An exposed tryptophan sits on a strand of the target, a cupin domain-containing protein from Bacteroidota, just beyond a loop carrying lysine and arginine. A helical minibinder of 92 residues was modelled against this surface. Every structure and binding outcome described here was predicted, and none was measured.

Target sequence: MFGQTATTSIHSEPVVSIQQGIFNKGDKIASNNFSGDVWLNMLVPTDKAYNTQIGYVTFAPGARSNWHLHPSGQILLITGGLGYYQEKGKQIQLLHKGDIVKCSPNVIHWHGASPGRFMTHIALSPNMDKRSVVWLGKVTDKDYNSNAPKID

Starting binder sequence: EPKKEDDVDELVKIIKEINKADKDDREEIIEKFIKPLIRYFGIDDEDKIDEIIEILAKAFKQTDDKEDIKEFFRLVFIQFAEDDEDEEDDDI

In silico complex, binder last:
Amino acid sequence: MFGQTATTSIHSEPVVSIQQGIFNKGDKIASNNFSGDVWLNMLVPTDKAYNTQIGYVTFAPGARSNWHLHPSGQILLITGGLGYYQEKGKQIQLLHKGDIVKCSPNVIHWHGASPGRFMTHIALSPNMDKRSVVWLGKVTDKDYNSNAPKID
Amino acid sequence: EPKKEDDVDELVKIIKEINKADKDDREEIIEKFIKPLIRYFGIDDEDKIDEIIEILAKAFKQTDDKEDIKEFFRLVFIQFAEDDEDEEDDDI
Repeated sequence: MFGQTATTSIHSEPVVSIQQGIFNKGDKIASNNFSGDVWLNMLVPTDKAYNTQIGYVTFAPGARSNWHLHPSGQILLITGGLGYYQEKGKQIQLLHKGDIVKCSPNVIHWHGASPGRFMTHIALSPNMDKRSVVWLGKVTDKDYNSNAPKID
Repeated sequence: EPKKEDDVDELVKIIKEINKADKDDREEIIEKFIKPLIRYFGIDDEDKIDEIIEILAKAFKQTDDKEDIKEFFRLVFIQFAEDDEDEEDDDI
């Protein structure tokens, strides 16, 4: 099972929450800009020809980024699990497989997994000849839990 | 350096003025007050200054919490003043 919200699901190779996503998980991120376990597979590193970066990111349950912004914006394509996305000043939004998030330039936000489920997404970062990200403070356990959307 | 909090309070006031001002007044506030303050903190590159102004203006539309803005200001200035060699692992 790849974290689908749909009713389909069975009859493939053995499937559980430990199943691989559509890409390999990649390397564990060793950074102070995340809480919990996060992995990155850099699918497309930027270069002058495309000026774009595409990464595949996996968040363990409860893991998340710090608050941050992208001067050139970023697009997230949710590929599995159940995630959280929040723009500063707004409520946390649930992210399901198939959801698309267009984070506008300079909008302060964070994203990650829900408390009980992993989340995977593709991150597309355009215009990589500019500063790609500005990292801000941590999303504390208090803020993460007190802003959680009601599930069902 | 010893007036960091007072300088941020002044920045908060000035940016609120920008959000209320018409186009001509906004440009005057930026040139006379905002840019000089950013330069006072040690950032002279005009493209960086423009980016910082856009970030701060957007931040005020997302929050008016003084403590949030002070922390954002600090973290933004640190990153724009430094050469960040480890961003590639964090670009997600």

In the starting model, binder helix 3 lay against the target's Leu69 and Asn106 to Ile108, helix 4 covered Val134 to Leu136, and the acidic tail reached toward Ser31 and Gln53. Each design applied a few swaps to the best binder so far, termed the incumbent.

The first design combined Q62R and E87L. Gln62, in helix 3, had hydrogen-bonded to the backbone of target Lys88 and Ile108, while Glu87, in helix 5, had formed a salt bridge with target Arg131. The pair came out far behind in the prediction, with no reliable binding arrangement. Placing arginine near a target lysine and removing a countercharge could each have contributed.

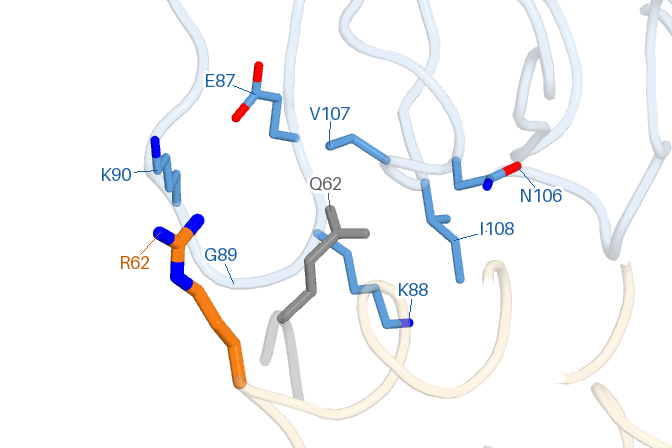
Q62R beside target Lys88, Asn106 and Ile108, with the old side chain gray, the new one orange and target residues blue. Only one of the repeated predictions is pictured each time, with dashes for its possible hydrogen bonds; the text counts only contacts that most of the models share.

Next came L75A and I92P. Leu75 of helix 4 had rested on target Leu136, and the terminal Ile92 on target Ile29, Phe34 and Val57. The prediction put this design behind. Ala75 only grazed Trp135 and Leu136, Pro92 found no lasting partner, and binder Asp90 lost its hydrogen bonds. Reduced hydrophobic cover at position 75, or a tail stiffened by proline, may have been responsible.

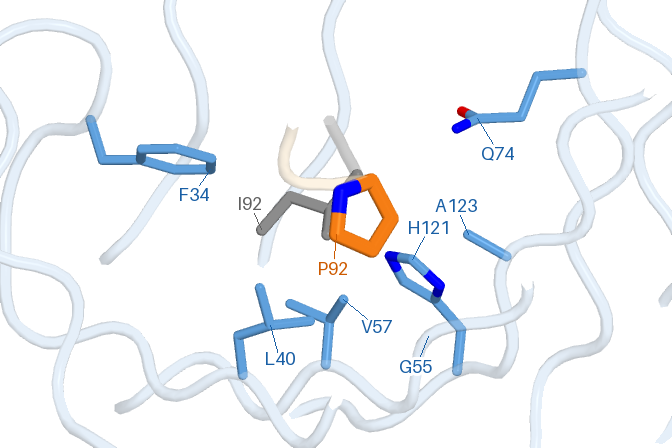
I92P near target Phe34, Leu40 and Val57.

F72R, F80M and D91Q were applied together. In helix 4, Phe72 had lain against target Lys88, Ile108 and Leu136, and Phe80 against Arg131 and Val134; the tail's Asp91 had hydrogen-bonded to target Gln53 and Ser132. This variant fell far behind and could not be placed with confidence. Arginine in a largely nonpolar patch beside a lysine was a plausible cause, though not an isolated one.

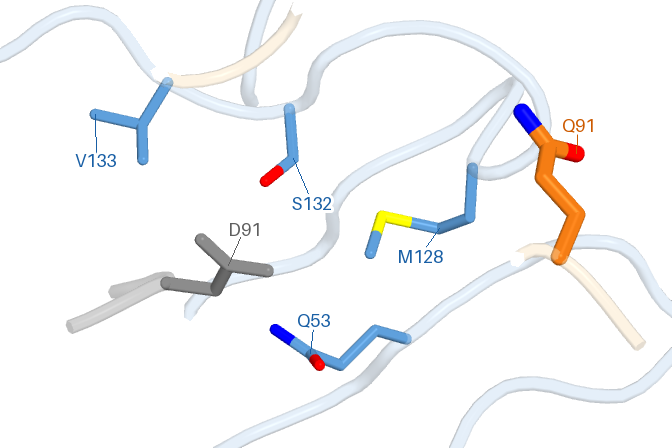
D91Q laid onto the earlier pose, near target Gln53 and Ser132.

E88Q changed a helix 5 residue with no regular partner, and I92N replaced the isoleucine lying on target Ile29, Phe34 and Val57. The result was level with the incumbent in the prediction. Both new residues merely brushed target Trp135, suggesting that the terminal hydrophobic contacts were dispensable.

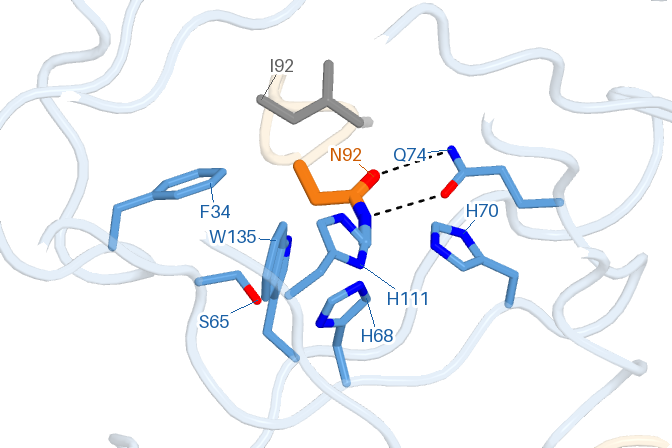
I92N near target Phe34, Gln74 and Trp135.

The fifth design carried V76F, E87L and D90S. Val76 of helix 4 had skimmed target Val134 and Leu136, Glu87 had paired with Arg131, and Asp90 had hydrogen-bonded to Ser31 and Asn33 while touching Trp135. It came out far behind. Phe76 settled on Val134, but Leu87 made no consistent contact and Ser90 bonded to target Gln53 instead. The added packing apparently could not offset the loss of the acidic anchors.

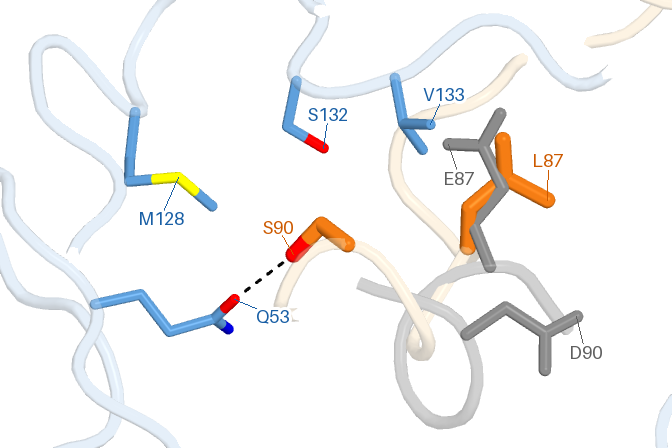
D90S and E87L near target Gln53 and Ser132, with the old binder laid onto the new pose.

K58P and A59V altered neighbours in helix 3, where Lys58 had leaned on target Asn106 and Val107 and Ala59 had just reached Ile108. The prediction placed them behind the incumbent. Pro58 kept Asn106, Val59 made only glancing contacts, and binder Gln62 exchanged its bond to Lys88 for one to Asn106. Proline lacks a backbone amide hydrogen and may have distorted the helix.

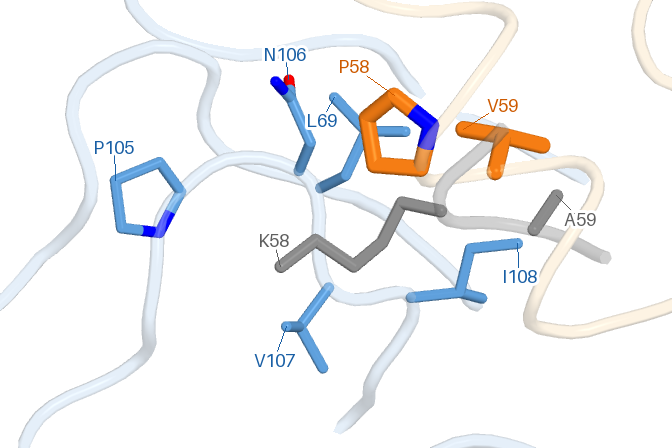
K58P and A59V facing target Leu69 and Pro105 to Ile108.

Q62K with D90N replaced the glutamine bonded to the backbone of target Lys88 and Ile108, and the aspartate bonded to Ser31 and Asn33. This design trailed by a wide margin, yielding no dependable pose. Lysine cannot both donate and accept hydrogen bonds as glutamine does, and asparagine lacks aspartate's charge; either difference might have mattered.

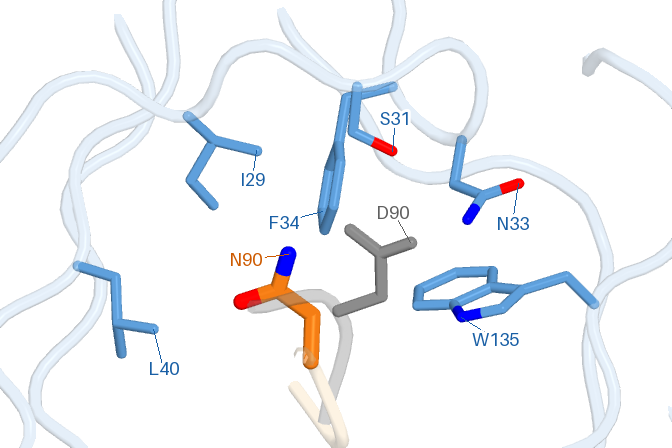
D90N near target Ser31, Asn33 and Trp135.

Q62K then appeared with E88K and D91F. Gln62 had held the same target backbone, binder Glu88 had been free, and Asp91 had engaged target Gln53 and Ser132. The combination came out far behind in the prediction, its placement uncertain. Adding positive charge and removing acids probably suited this lysine- and arginine-bearing site poorly.

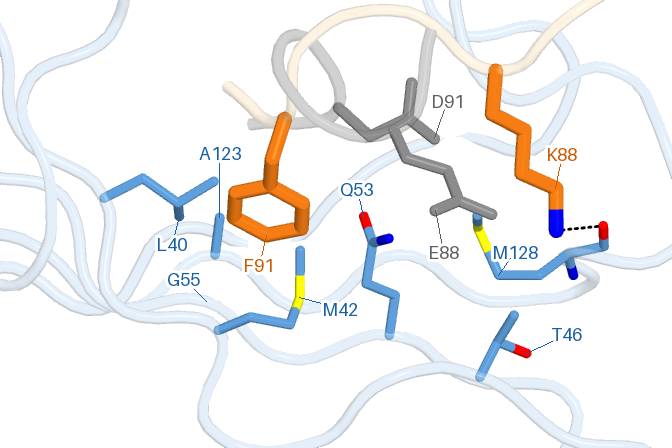
D91F and E88K, with target Leu40, Met42 and Gln53.

The ninth design introduced D47K, E54D and F80Y. In helix 3, Asp47 had made no lasting contact and Glu54 had grazed target Asn106, while Phe80 had rested on Arg131 and Val134. It came out ahead in the prediction and became the incumbent, carrying all three swaps forward. Lys47 hydrogen-bonded to the backbone of target Asp129, Asp54 still grazed Asn106, and Tyr80 stayed against Arg131. Binder Glu51 also bonded to the Arg131 backbone, and Glu82 formed a salt bridge with its side chain. Fuller engagement of this loop was the likely benefit, although no single swap could be credited.

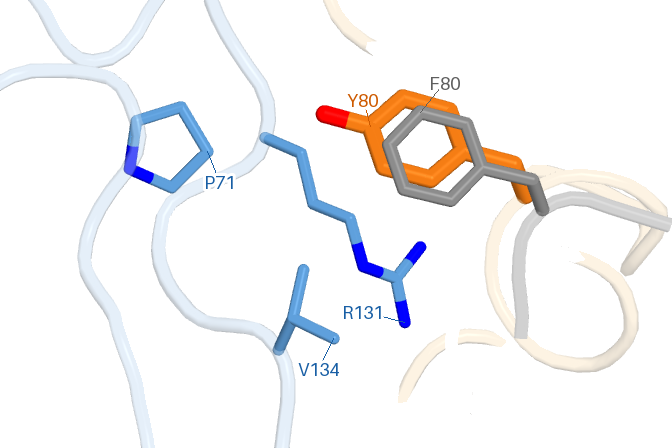
F80Y beside target Pro71, Arg131 and Val134.

E51D and K58G followed, both in helix 3. Glu51 had touched target Lys130 and bonded to the Arg131 backbone, and Lys58 had lain on Asn106 and Val107. The prediction hardly distinguished this design from the incumbent, which stayed. Asp51 formed a salt bridge with Lys130, while Gly58 lost contact and binder Lys47 let go of Asp129. Gains and losses may have cancelled.

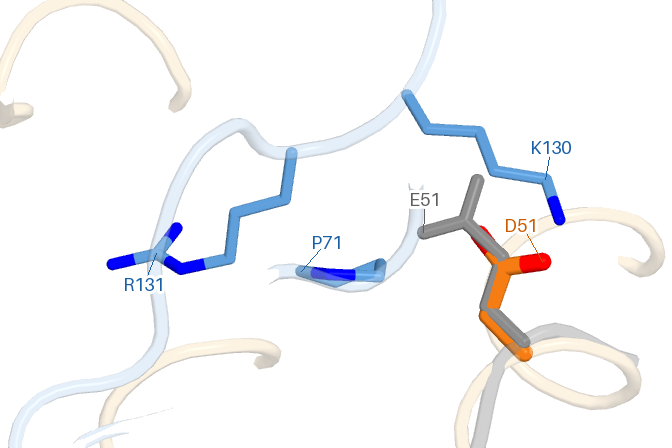
E51D near target Pro71, Lys130 and Arg131.

A59I enlarged the alanine at the edge of target Ile108, and D84P replaced a helix 5 residue that had no stable partner. This pair came out ahead and was retained in the new incumbent. Ile59 still only brushed Ile108 and Pro84 stayed clear of the target, so their own contacts did not explain the gain. Binder Gln62 acquired a bond to the Asn106 backbone while easing off Lys88, perhaps reflecting a small shift in seating.

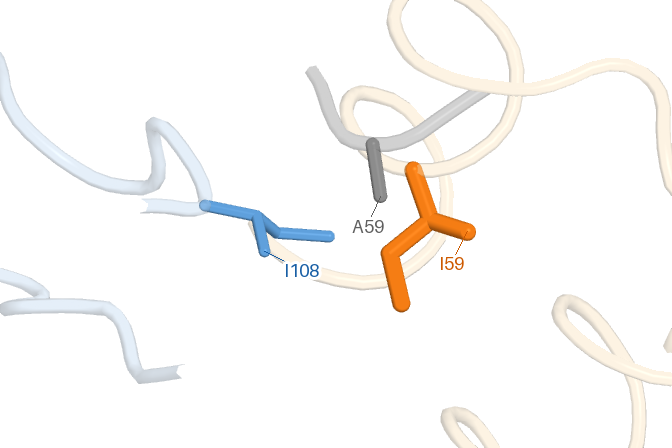
A59I beside target Ile108.

In the twelfth design, K4T changed a non-contacting residue of helix 1, and D68E lengthened the helix 4 acid paired with target Lys88. It drew level in the prediction and was not adopted. Glu68 kept the salt bridge, suggesting that either acid could serve, although binder Glu82 lost its pairing with Arg131.

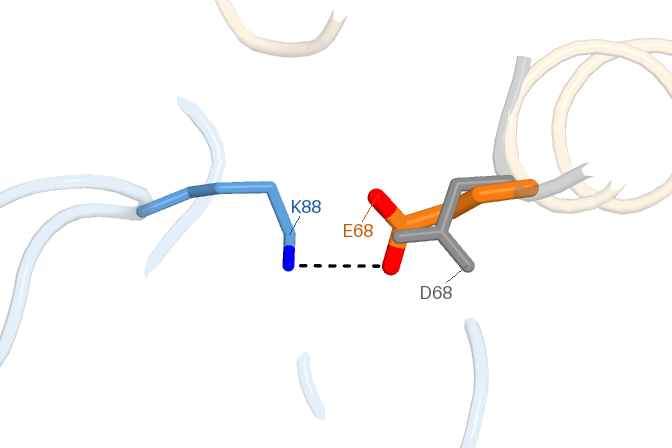
D68E opposite target Lys88.

E10S, I55A and D90N were tested next. Glu10 of helix 1 had no regular contact, Ile55 of helix 3 had nestled against target Leu69 and Asn106, and Asp90 now bonded to Ser31 and touched Phe34. The design came out far behind, without a trustworthy pose. Alanine may have left a gap over Leu69, and the tail had again lost a charge.

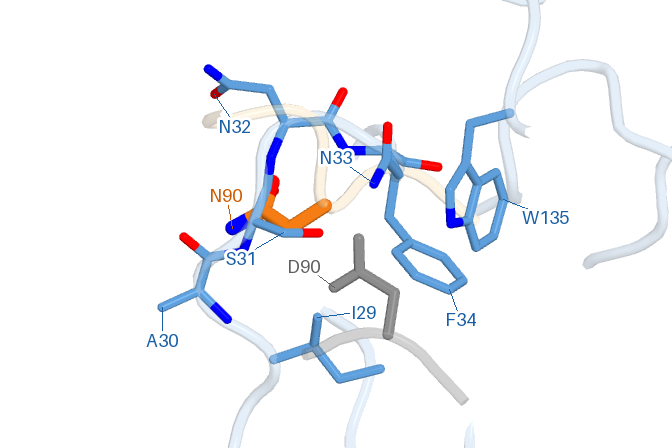
D90N laid onto the earlier pose, near target Ser31, Asn33 and Phe34.

I55R and E82Q replaced the isoleucine on target Leu69 and Asn106 and the loop glutamate paired with Arg131. The prediction left this variant far behind and found no convincing arrangement. A long, charged side chain probably fitted poorly against Leu69, and glutamine could not preserve the salt bridge.

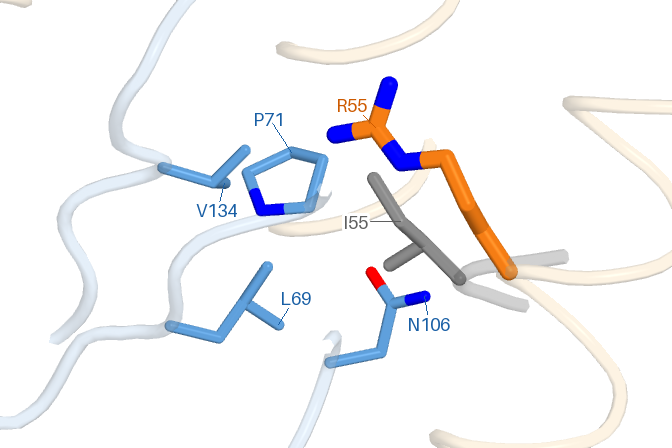
I55R among target Leu69, Pro71 and Asn106.

Another design joined I59A, Y80Q and E87F. Ile59 had skimmed target Ile108, while Tyr80 and Glu87 had held Arg131 through packing and charge, respectively. It too fell far behind, with no secure placement. Since alanine at 59 had been tolerated earlier, losing the ring and the acid around Arg131 was the likelier cause.

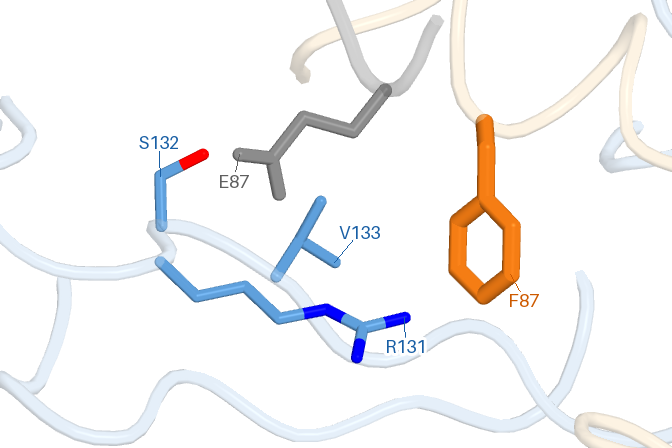
E87F near target Arg131, Ser132 and Val133.

K47Y, V76F and Q79F were then combined. Lys47 had by now formed a salt bridge with target Asp129, Val76 had grazed Val134, and Gln79 of helix 4 had lain along Arg131, Val134 and Trp135, hydrogen-bonding to the Trp135 backbone. These swaps came out far behind in the prediction, and no pose was well supported. Phenylalanine could not reproduce that side-chain bond, and the new rings may have crowded the interface.

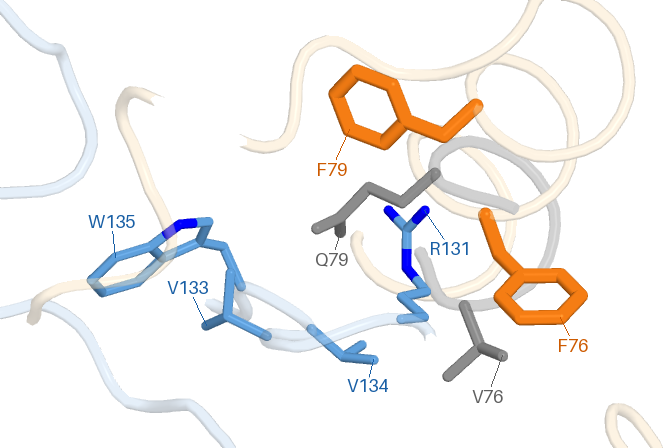
Q79F and V76F along target Arg131 and Val133 to Trp135.

The best design overall was therefore the eleventh, carrying D47K, E54D, A59I, F80Y and D84P. It came out ahead of the start in the prediction, with a confidently modelled interface.

Final binder sequence: EPKKEDDVDELVKIIKEINKADKDDREEIIEKFIKPLIRYFGIDDEKKIDEIIDILAKIFKQTDDKEDIKEFFRLVFIQYAEDPEDEEDDDI

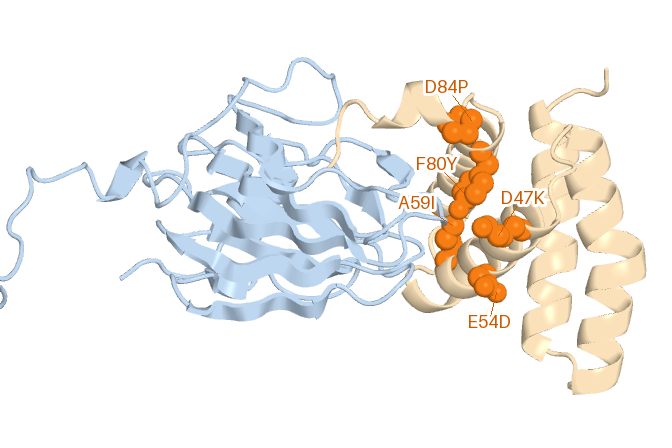
The final complex, with the target pale blue, the binder pale orange and side chains that differ from the start as orange spheres.

Although every design mixed several swaps, the predictions favored a consistent pattern. They favored hydrophobic binder residues at 55, 72 and 75, covering target Leu69, Ile108 and Leu136, and glutamines at 62 and 79 to satisfy exposed target backbone. Target Arg131 was best served by an aromatic ring at 80 and acids at 82 and 87. Acids also suited position 51 near Lys130, position 68 opposite Lys88 and position 90 near Ser31, while lysine at 47 complemented Asp129. Positions 58 and 92 appeared more forgiving, though designs with proline at either fell behind. The changes to avoid, on this computed evidence, were positive charge at 55, 62 or 72, smaller side chains at 55 or 75, bulky rings at 76 or 79, and removal of the acids at 87, 90 and 91.